A binder for this site had to cover exposed hydrophobic side chains while also accommodating the charged groups and polar backbone that lay among them. Burying hydrocarbon is usually favorable, but taking water away from a polar group is costly unless a new partner replaces it. The target was a beta-lactamase hydrolase-like protein with a phosphatase-like domain, from Gammaproteobacteria, and the sequence used may represent just one domain.

Target sequence: MKQDYLQMRVLELAPQVYVSGQVFESDLKMVADQAVRSIVNNRLDDETVGQPKSADLAKAAEALGMNFVHFPLESRSISKETATEFAKVCDTLERPVLVFSATGVRSTKAWEMAEPEMTKV

The starting design was a minibinder of 94 residues: MLLNEYFVRRGDNAFYIQLFYDKESGSFTLKVYQFDLKNKKIIYKEVDVKDEDDVKIKLKDGSILDLVEVGLPPSEEASKEGEEVIKEINDFLK

The predicted pose of the binder on its target:
């Protein structure tokens, strides 16, 4: 029996770069089916109760054929230097790339702080 | 641009919440539609997001709706809750 009623919402930040809120193991098949090749986790482990551990998500994503990178960002203190390094890591990854944090705000801010350097491709 | 949306029930209120990102200004906004099911009123407000992953809405009773926690855990139960809230809002609007 198939249940397909809530799909994970993603926002395109740049060509083939997407952002979302928290990704769970149960989302990963759908993410792979949408041809995502790489996932970047911007959360520190244990930020909230019930949060999946990054290592568990990594194993599940890799089992589905996707690259997985854990790049933790502090939500309240993202420097331009850190944002630039985050964007450079994303640039090394096979696209499409999905980046995520708890709500997507942190990931979006980090990407946009670096965007003038990255979007000039 | 819509980054995320949430459907949540708290007491006699159903909430529809949209998290928007405006690329031109670089700002994030929550658009909060509060459906007071008991008094049959709709209360709308916009909340600026100032804390990147601390997206919270303070309710009138002093409690806090924390969007990081809404929809946890990811399960059939969480999805069913969302569908029930959508149904409640649709019934309210009829």

Nothing here was measured, and every structure and outcome came from computational prediction. Each trial made one mutation in the best design so far, called the reference, which was replaced only when a variant improved on it.

Trial 1 made L3E in the binder's first strand, where leucine lay against target L11, G104 and V105. Compared with the reference, the mutation was predicted to reduce affinity sharply. No reliable bound arrangement emerged, so there were no new contacts to inspect. The likely problem was the cost of burying a carboxylate on a nonpolar patch.

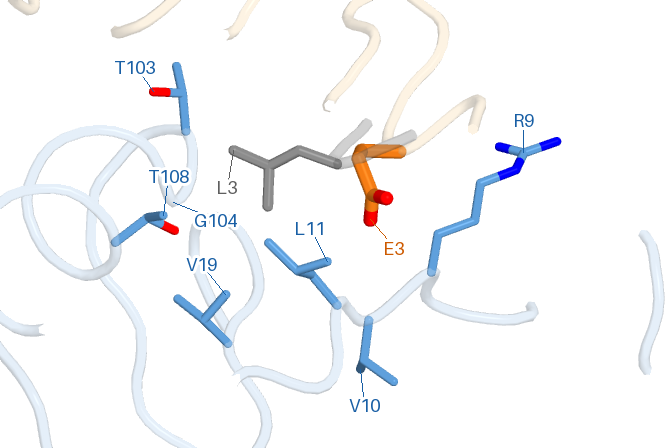
L3E, with the old side chain in gray, the new one in orange, and target residues including L11, G104 and T108 in blue. In every panel, a dashed line is a polar contact in that particular model; the description keeps to bonds found in a majority of the models.

Trial 2 changed the same leucine more conservatively, with L3V. Following this mutation, the modelled complex was less stable. Valine only grazed target R9 and T103, and several contacts elsewhere disappeared. Together, the two trials suggested that this position needed leucine's reach as well as its hydrophobicity.

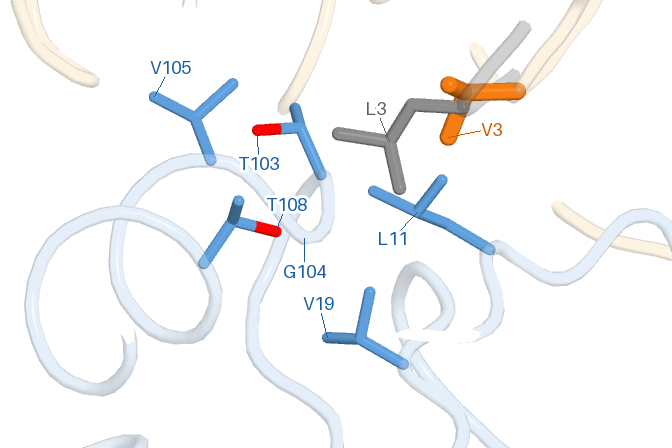
L3V beside target L11, T103, G104 and V105.

Trial 3 made L2F one position earlier, where leucine rested on target R9. The prediction suggested poorer binding. Phenylalanine still touched R9, but binder D51 lost its salt bridge to target R76, and binder E52 came away from target V105. The larger ring may have disturbed how the binder sat, although the local contact did not explain the result.

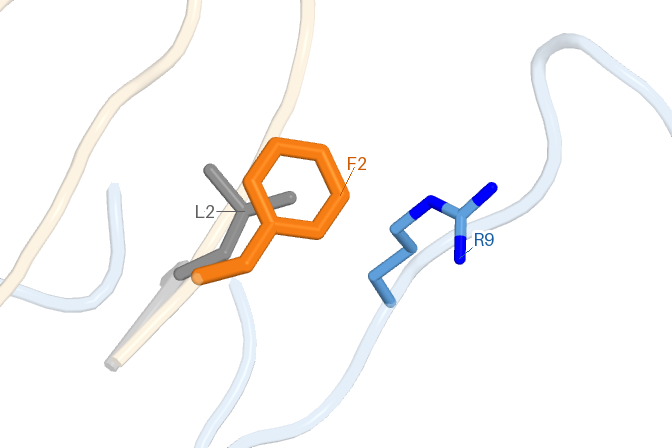
L2F next to target R9.

Trial 4 introduced V55L in a binder loop, at a valine that touched target T103. Modelled with the target, the variant appeared to be a much weaker binder. It could not be placed with any confidence. Perhaps there was no room for a longer side chain, or the loop depended on valine's branching close to the backbone.

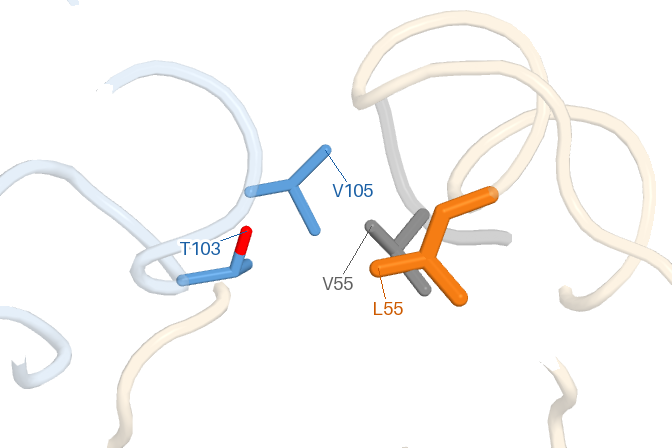
V55L with target T103 and V105.

Trial 5 made P74S, replacing a loop proline that lay against target F24. The predicted result was improved binding, and this variant became the reference. Serine kept the contact with F24, while binder F7 gained one with target Y5 and binder E83 with target L6. Proline restricts the backbone, so removing it may have let other parts of the binder settle against the target.

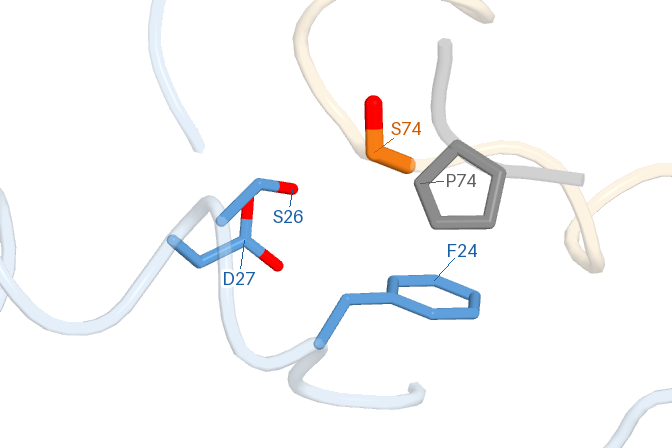
P74S near target F24, S26 and D27.

Trial 6 made F28E in the third strand, where the ring lay across V105, T108 and K109 of a target helix. Relative to the new reference, affinity was predicted to fall steeply. Glutamate retained only the contact with V105, and the binder shifted, giving up some first-strand contacts while forming others. A charged side chain probably could not replace the broad nonpolar cover that the ring had provided.

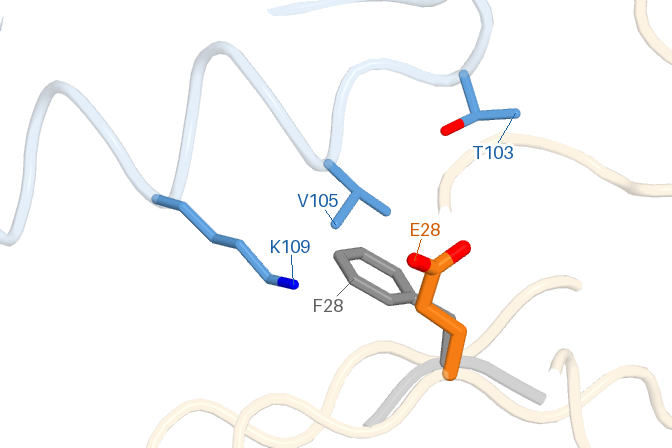
F28E with target T103, V105 and K109, the old binder superimposed on the new pose.

Trial 7 placed L67D in the first helix, where leucine only brushed target T103. After the mutation, the computed complex was about equally stable, and the reference was kept. Aspartate made no consistent contact. Elsewhere, binder N4 gained a hydrogen bond to the backbone of target T103, while binder V55 left that residue and binder D53 and D54 lost contacts with target R76. The position seemed peripheral, and the other changes may have offset one another.

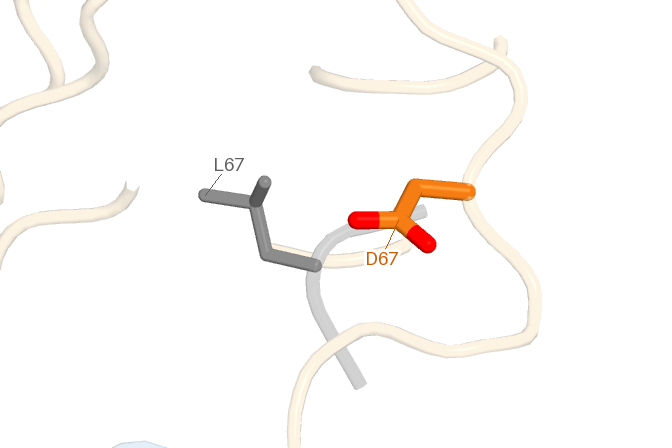
L67D, with the old binder superimposed on the new pose and no target residue near enough to draw.

Trial 8 returned to L2F, again replacing the leucine on target R9, now with P74S present. The calculation pointed to poorer binding. The ring still met R9, but binder L3 lost target V105, and binder E52 lost a hydrogen bond to the backbone of target G104. In both backgrounds, the extra bulk seemed to act indirectly.

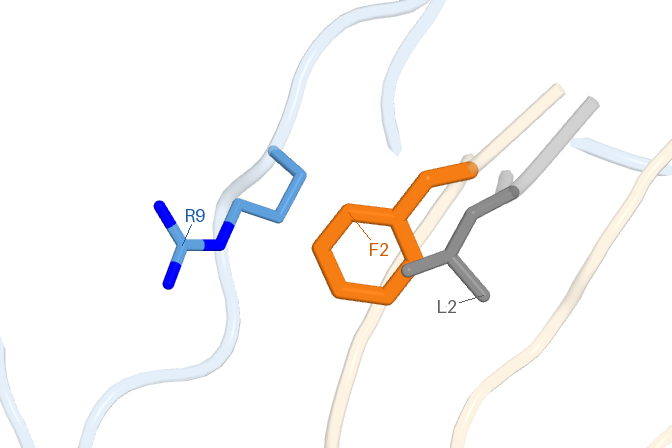
L2F and the neighboring target residue R9.

Trial 9 made K50H at a loop residue whose backbone formed a hydrogen bond with target K109. In the modelled complex, the variant looked like a weaker binder. That bond survived, as backbone interactions often do when a side chain changes. However, the links from binder E52 to target G104 and from binder D54 to target R76 were lost, hinting that histidine had altered the loop's shape.

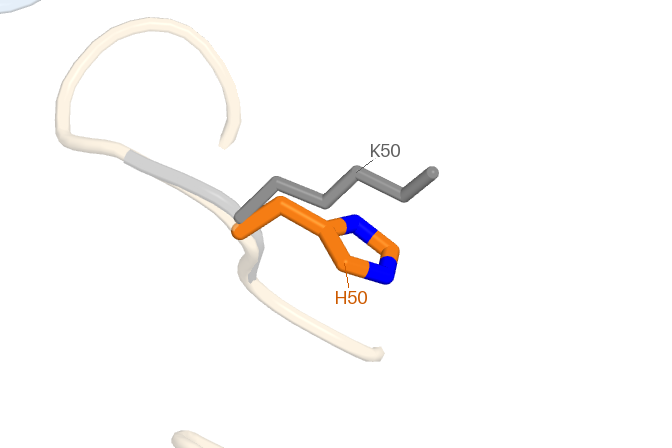
K50H, with no target residue close enough to be shown.

Trial 10 made E52N in the same loop. In the reference, this glutamate formed hydrogen bonds with target S101 and T103 and with the target backbone from A102 through V105, plus a salt bridge with target R106. The computed verdict was far poorer binding. Asparagine instead met target S75, R106 and K109, while binder D53 left target R76 for T103 and R106. The glutamate had apparently occupied an anion-binding nest, in which backbone NH groups and an arginine converge on a negative charge. Asparagine, being shorter and neutral, was probably unable to fill it.

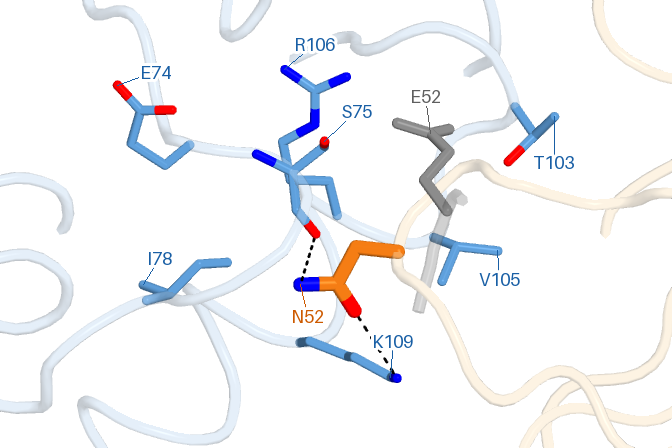
E52N among target S75, T103, V105, R106 and K109.

Trial 11 introduced P73V at a loop proline that made only glancing contact with target F24. The mutation was predicted to enhance affinity over the reference, and it was carried forward with P74S. Valine was also in only slight contact with F24, but the backbone of binder S75 gained a hydrogen bond to target D27, while binder E83 left target L6. The benefit plausibly came from freeing the backbone to reach a new partner.

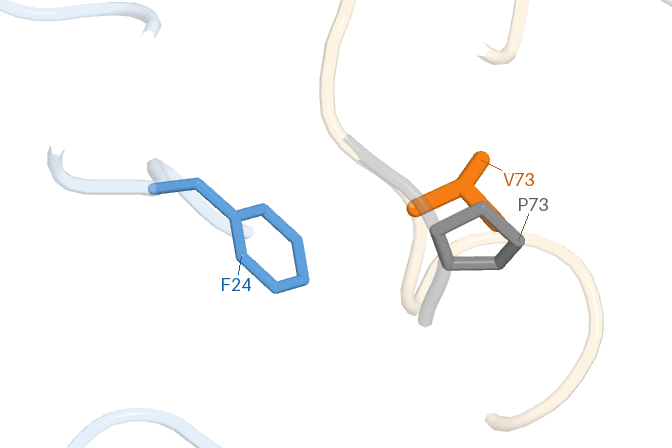
P73V beside target F24.

Trial 12 made D51S, where the loop aspartate leaned on target R76. With serine in place, the modelled complex was about as stable as before, so the mutation was not kept. Serine also touched R76, and binder E52 lost its hydrogen bond to the backbone of target V105. The aspartate had no salt bridge in this reference, which may be why its charge was dispensable.

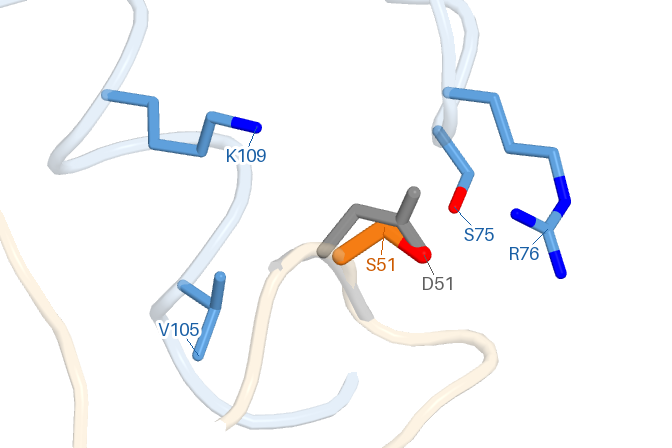
D51S with target S75, R76, V105 and K109.

Trial 13 made E52Y, replacing the glutamate held by target S101 through R106. The prediction indicated poorer binding. Tyrosine lay against target S75, S77, I78, R106 and K109, without the glutamate's hydrogen bonds. Binder D53 switched from target R76 to R106, coming close to the like charge of target E47. The ring's new packing seemingly did not repay the loss of the carboxylate.

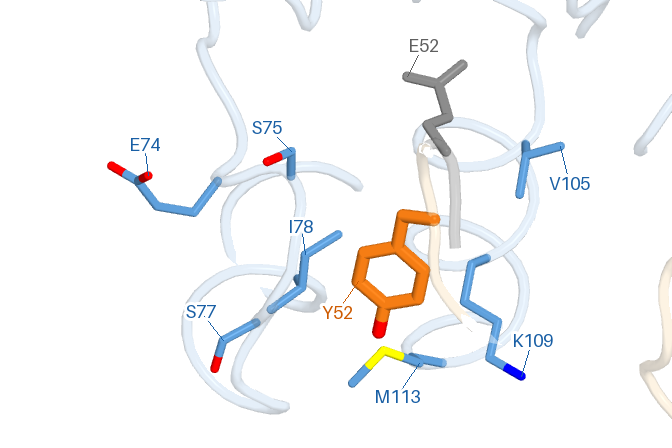
E52Y near target S75, S77, I78 and K109.

Trial 14 made S75M in the binder's second helix, where serine touched target Q7 and M8 and formed a hydrogen bond with the Q7 backbone. Modelled in the complex, the variant appeared to be a stronger binder, and S75M joined P73V and P74S in the reference. Methionine gave up Q7 but lay against target M8, D27 and M30, keeping the position's backbone hydrogen bond to D27. Its long, flexible side chain probably buried enough nonpolar surface to outweigh the lost polar contact.

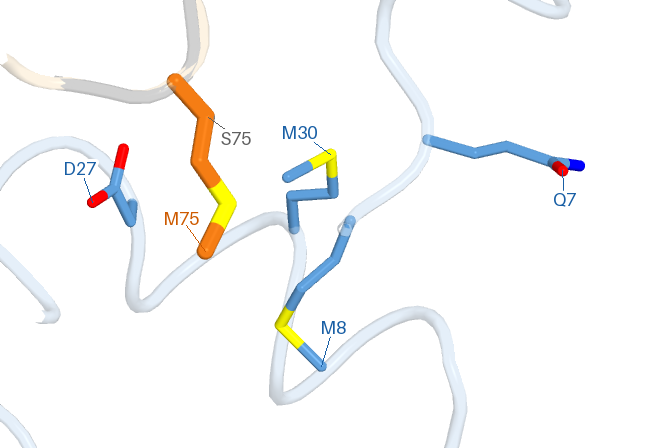
Binder S75M among target Q7, M8, D27 and M30.

Trial 15 repeated E52Y in this new reference, where the glutamate made the same network with target S101 through R106. The predicted outcome was poorer binding. Tyrosine took up the same contacts as before, and binder K50 again lost its hydrogen bond to target K109. Better packing elsewhere had evidently not removed the preference for glutamate.

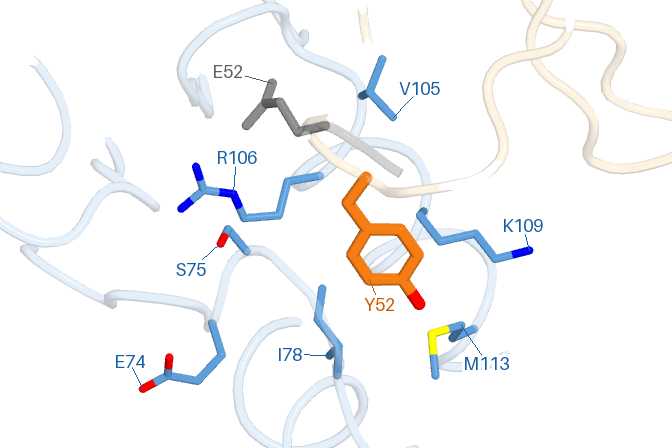
E52Y with target S75, I78, R106 and K109.

Trial 16 made V68L in the first helix, where valine sat against target A102. Compared with the reference, the mutation was expected to lower affinity. Leucine only skimmed target T48, A102 and T103, and binder L72 and D53 lost their packing against target Q22 and R76, respectively. As at binder position 55, the compact valine seemed to fit better than a longer hydrophobic residue.

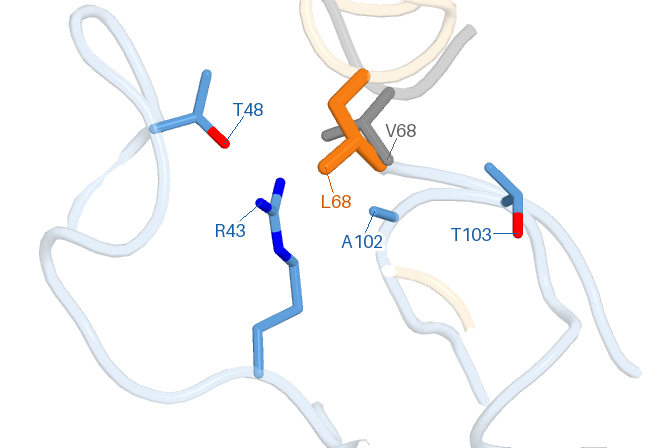
V68L near target R43, T48, A102 and T103.

Trial 17 introduced N4L in the first strand, where asparagine formed a hydrogen bond with the backbone of target T103. Following the mutation, the computed complex was less stable. Leucine touched T103, but its side chain could not form that bond, and binder E52 lost hydrogen bonds to target S101 and G104. The asparagine may have helped align the binder with the target loop that received the glutamate.

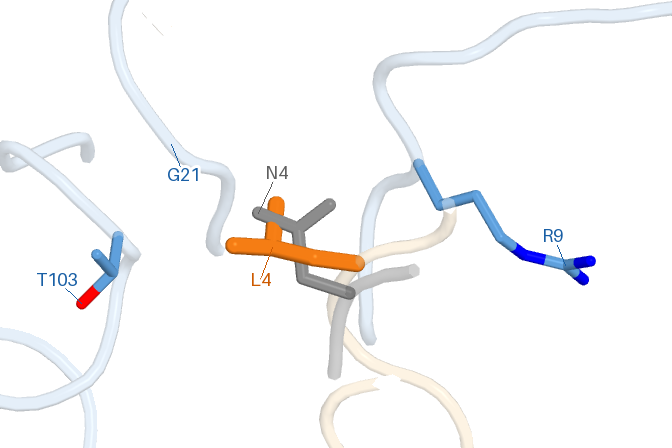
N4L with target R9, G21 and T103.

Trial 18 made E83D in the second helix, where glutamate scarcely reached target Y5. The calculation suggested essentially unchanged binding, and the reference stood. Aspartate formed a salt bridge with target K2, while binder L2 lost contact with target R9. An ion pair at the edge of an interface competes with water, which could explain why this one brought no clear gain.

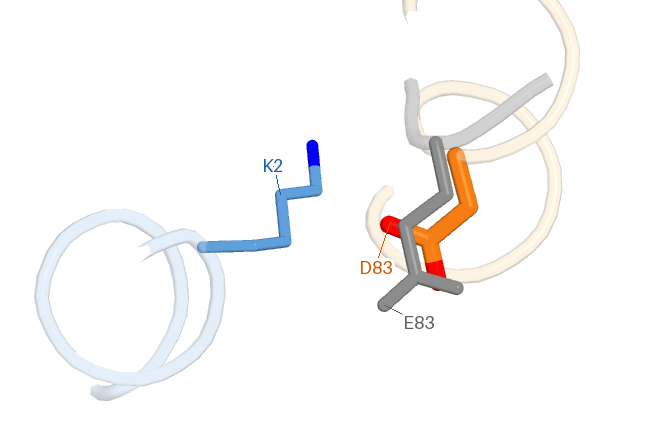
E83D beside target K2.

Trial 19 made L19T in the second strand, where leucine pressed against target V105. As modelled, the variant seemed a weaker binder. Threonine hardly reached V105, and binder V55 lost its contact with target T103. The shorter, more polar side chain probably left a gap in the cover that binder L3, L19 and F28 had formed around V105.

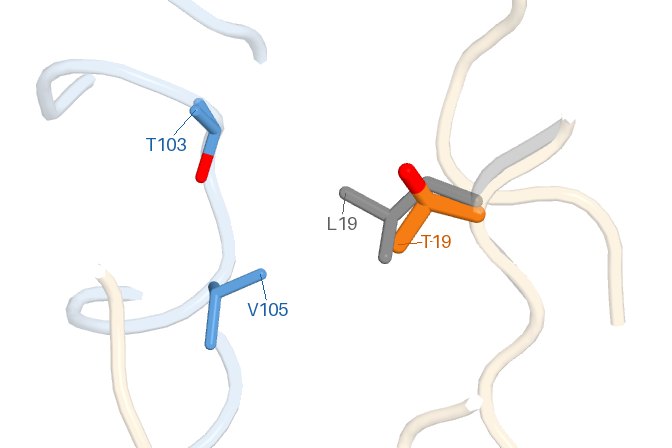
L19T near target T103 and V105.

The best design overall carried P73V, P74S and S75M. It was predicted to bind far better than the starting design, and its interface was modelled with confidence.

Final sequence: MLLNEYFVRRGDNAFYIQLFYDKESGSFTLKVYQFDLKNKKIIYKEVDVKDEDDVKIKLKDGSILDLVEVGLVSMEEASKEGEEVIKEINDFLK

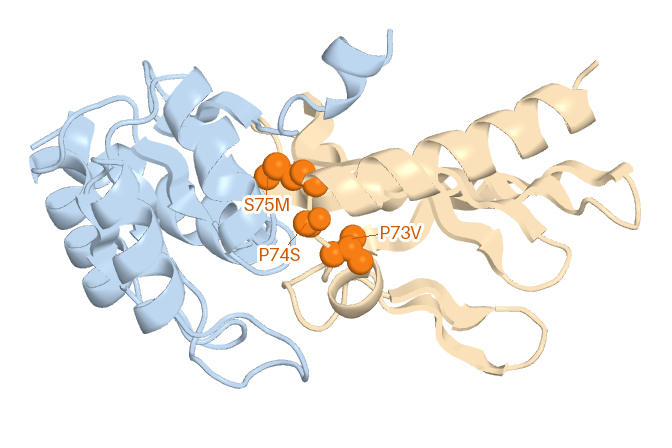
The whole final complex, with the target in pale blue, the binder in pale orange, and side chains that differ from the start as orange spheres.

Taken together, the predictions favored a binder that placed a carboxylate in the target segment from S101 to R106 and supported it with closely fitted nonpolar side chains. Binder E52 supplied the charge, and binder N4 added an amide hydrogen bond to the backbone of target T103. Binder L3, L19 and F28 covered target V105 and its surroundings, where leucine's length and phenylalanine's ring were preferred to the replacements tried. Binder positions 55 and 68 favored compact valines against target T103 and A102. Binder Y21 lay on target T108 and E112, binder K23 paired with target E112 and E115, and binder L72 lay against target Q22, F24 and a nearby loop, although none of these three was tested.

The predicted gains all came from binder positions 73 to 75, which favored valine and serine over two prolines near target F24, followed by a methionine able to reach target M8 and M30. Binder positions 51, 67 and 83 each tolerated the one change tried, without benefit. The predictions argued against putting acidic residues on the hydrophobic patch, shortening its leucines, lengthening the two valines, placing rings at binder positions 2 or 50, or trading the hydrogen bonds of binder N4 and E52 for nonpolar bulk.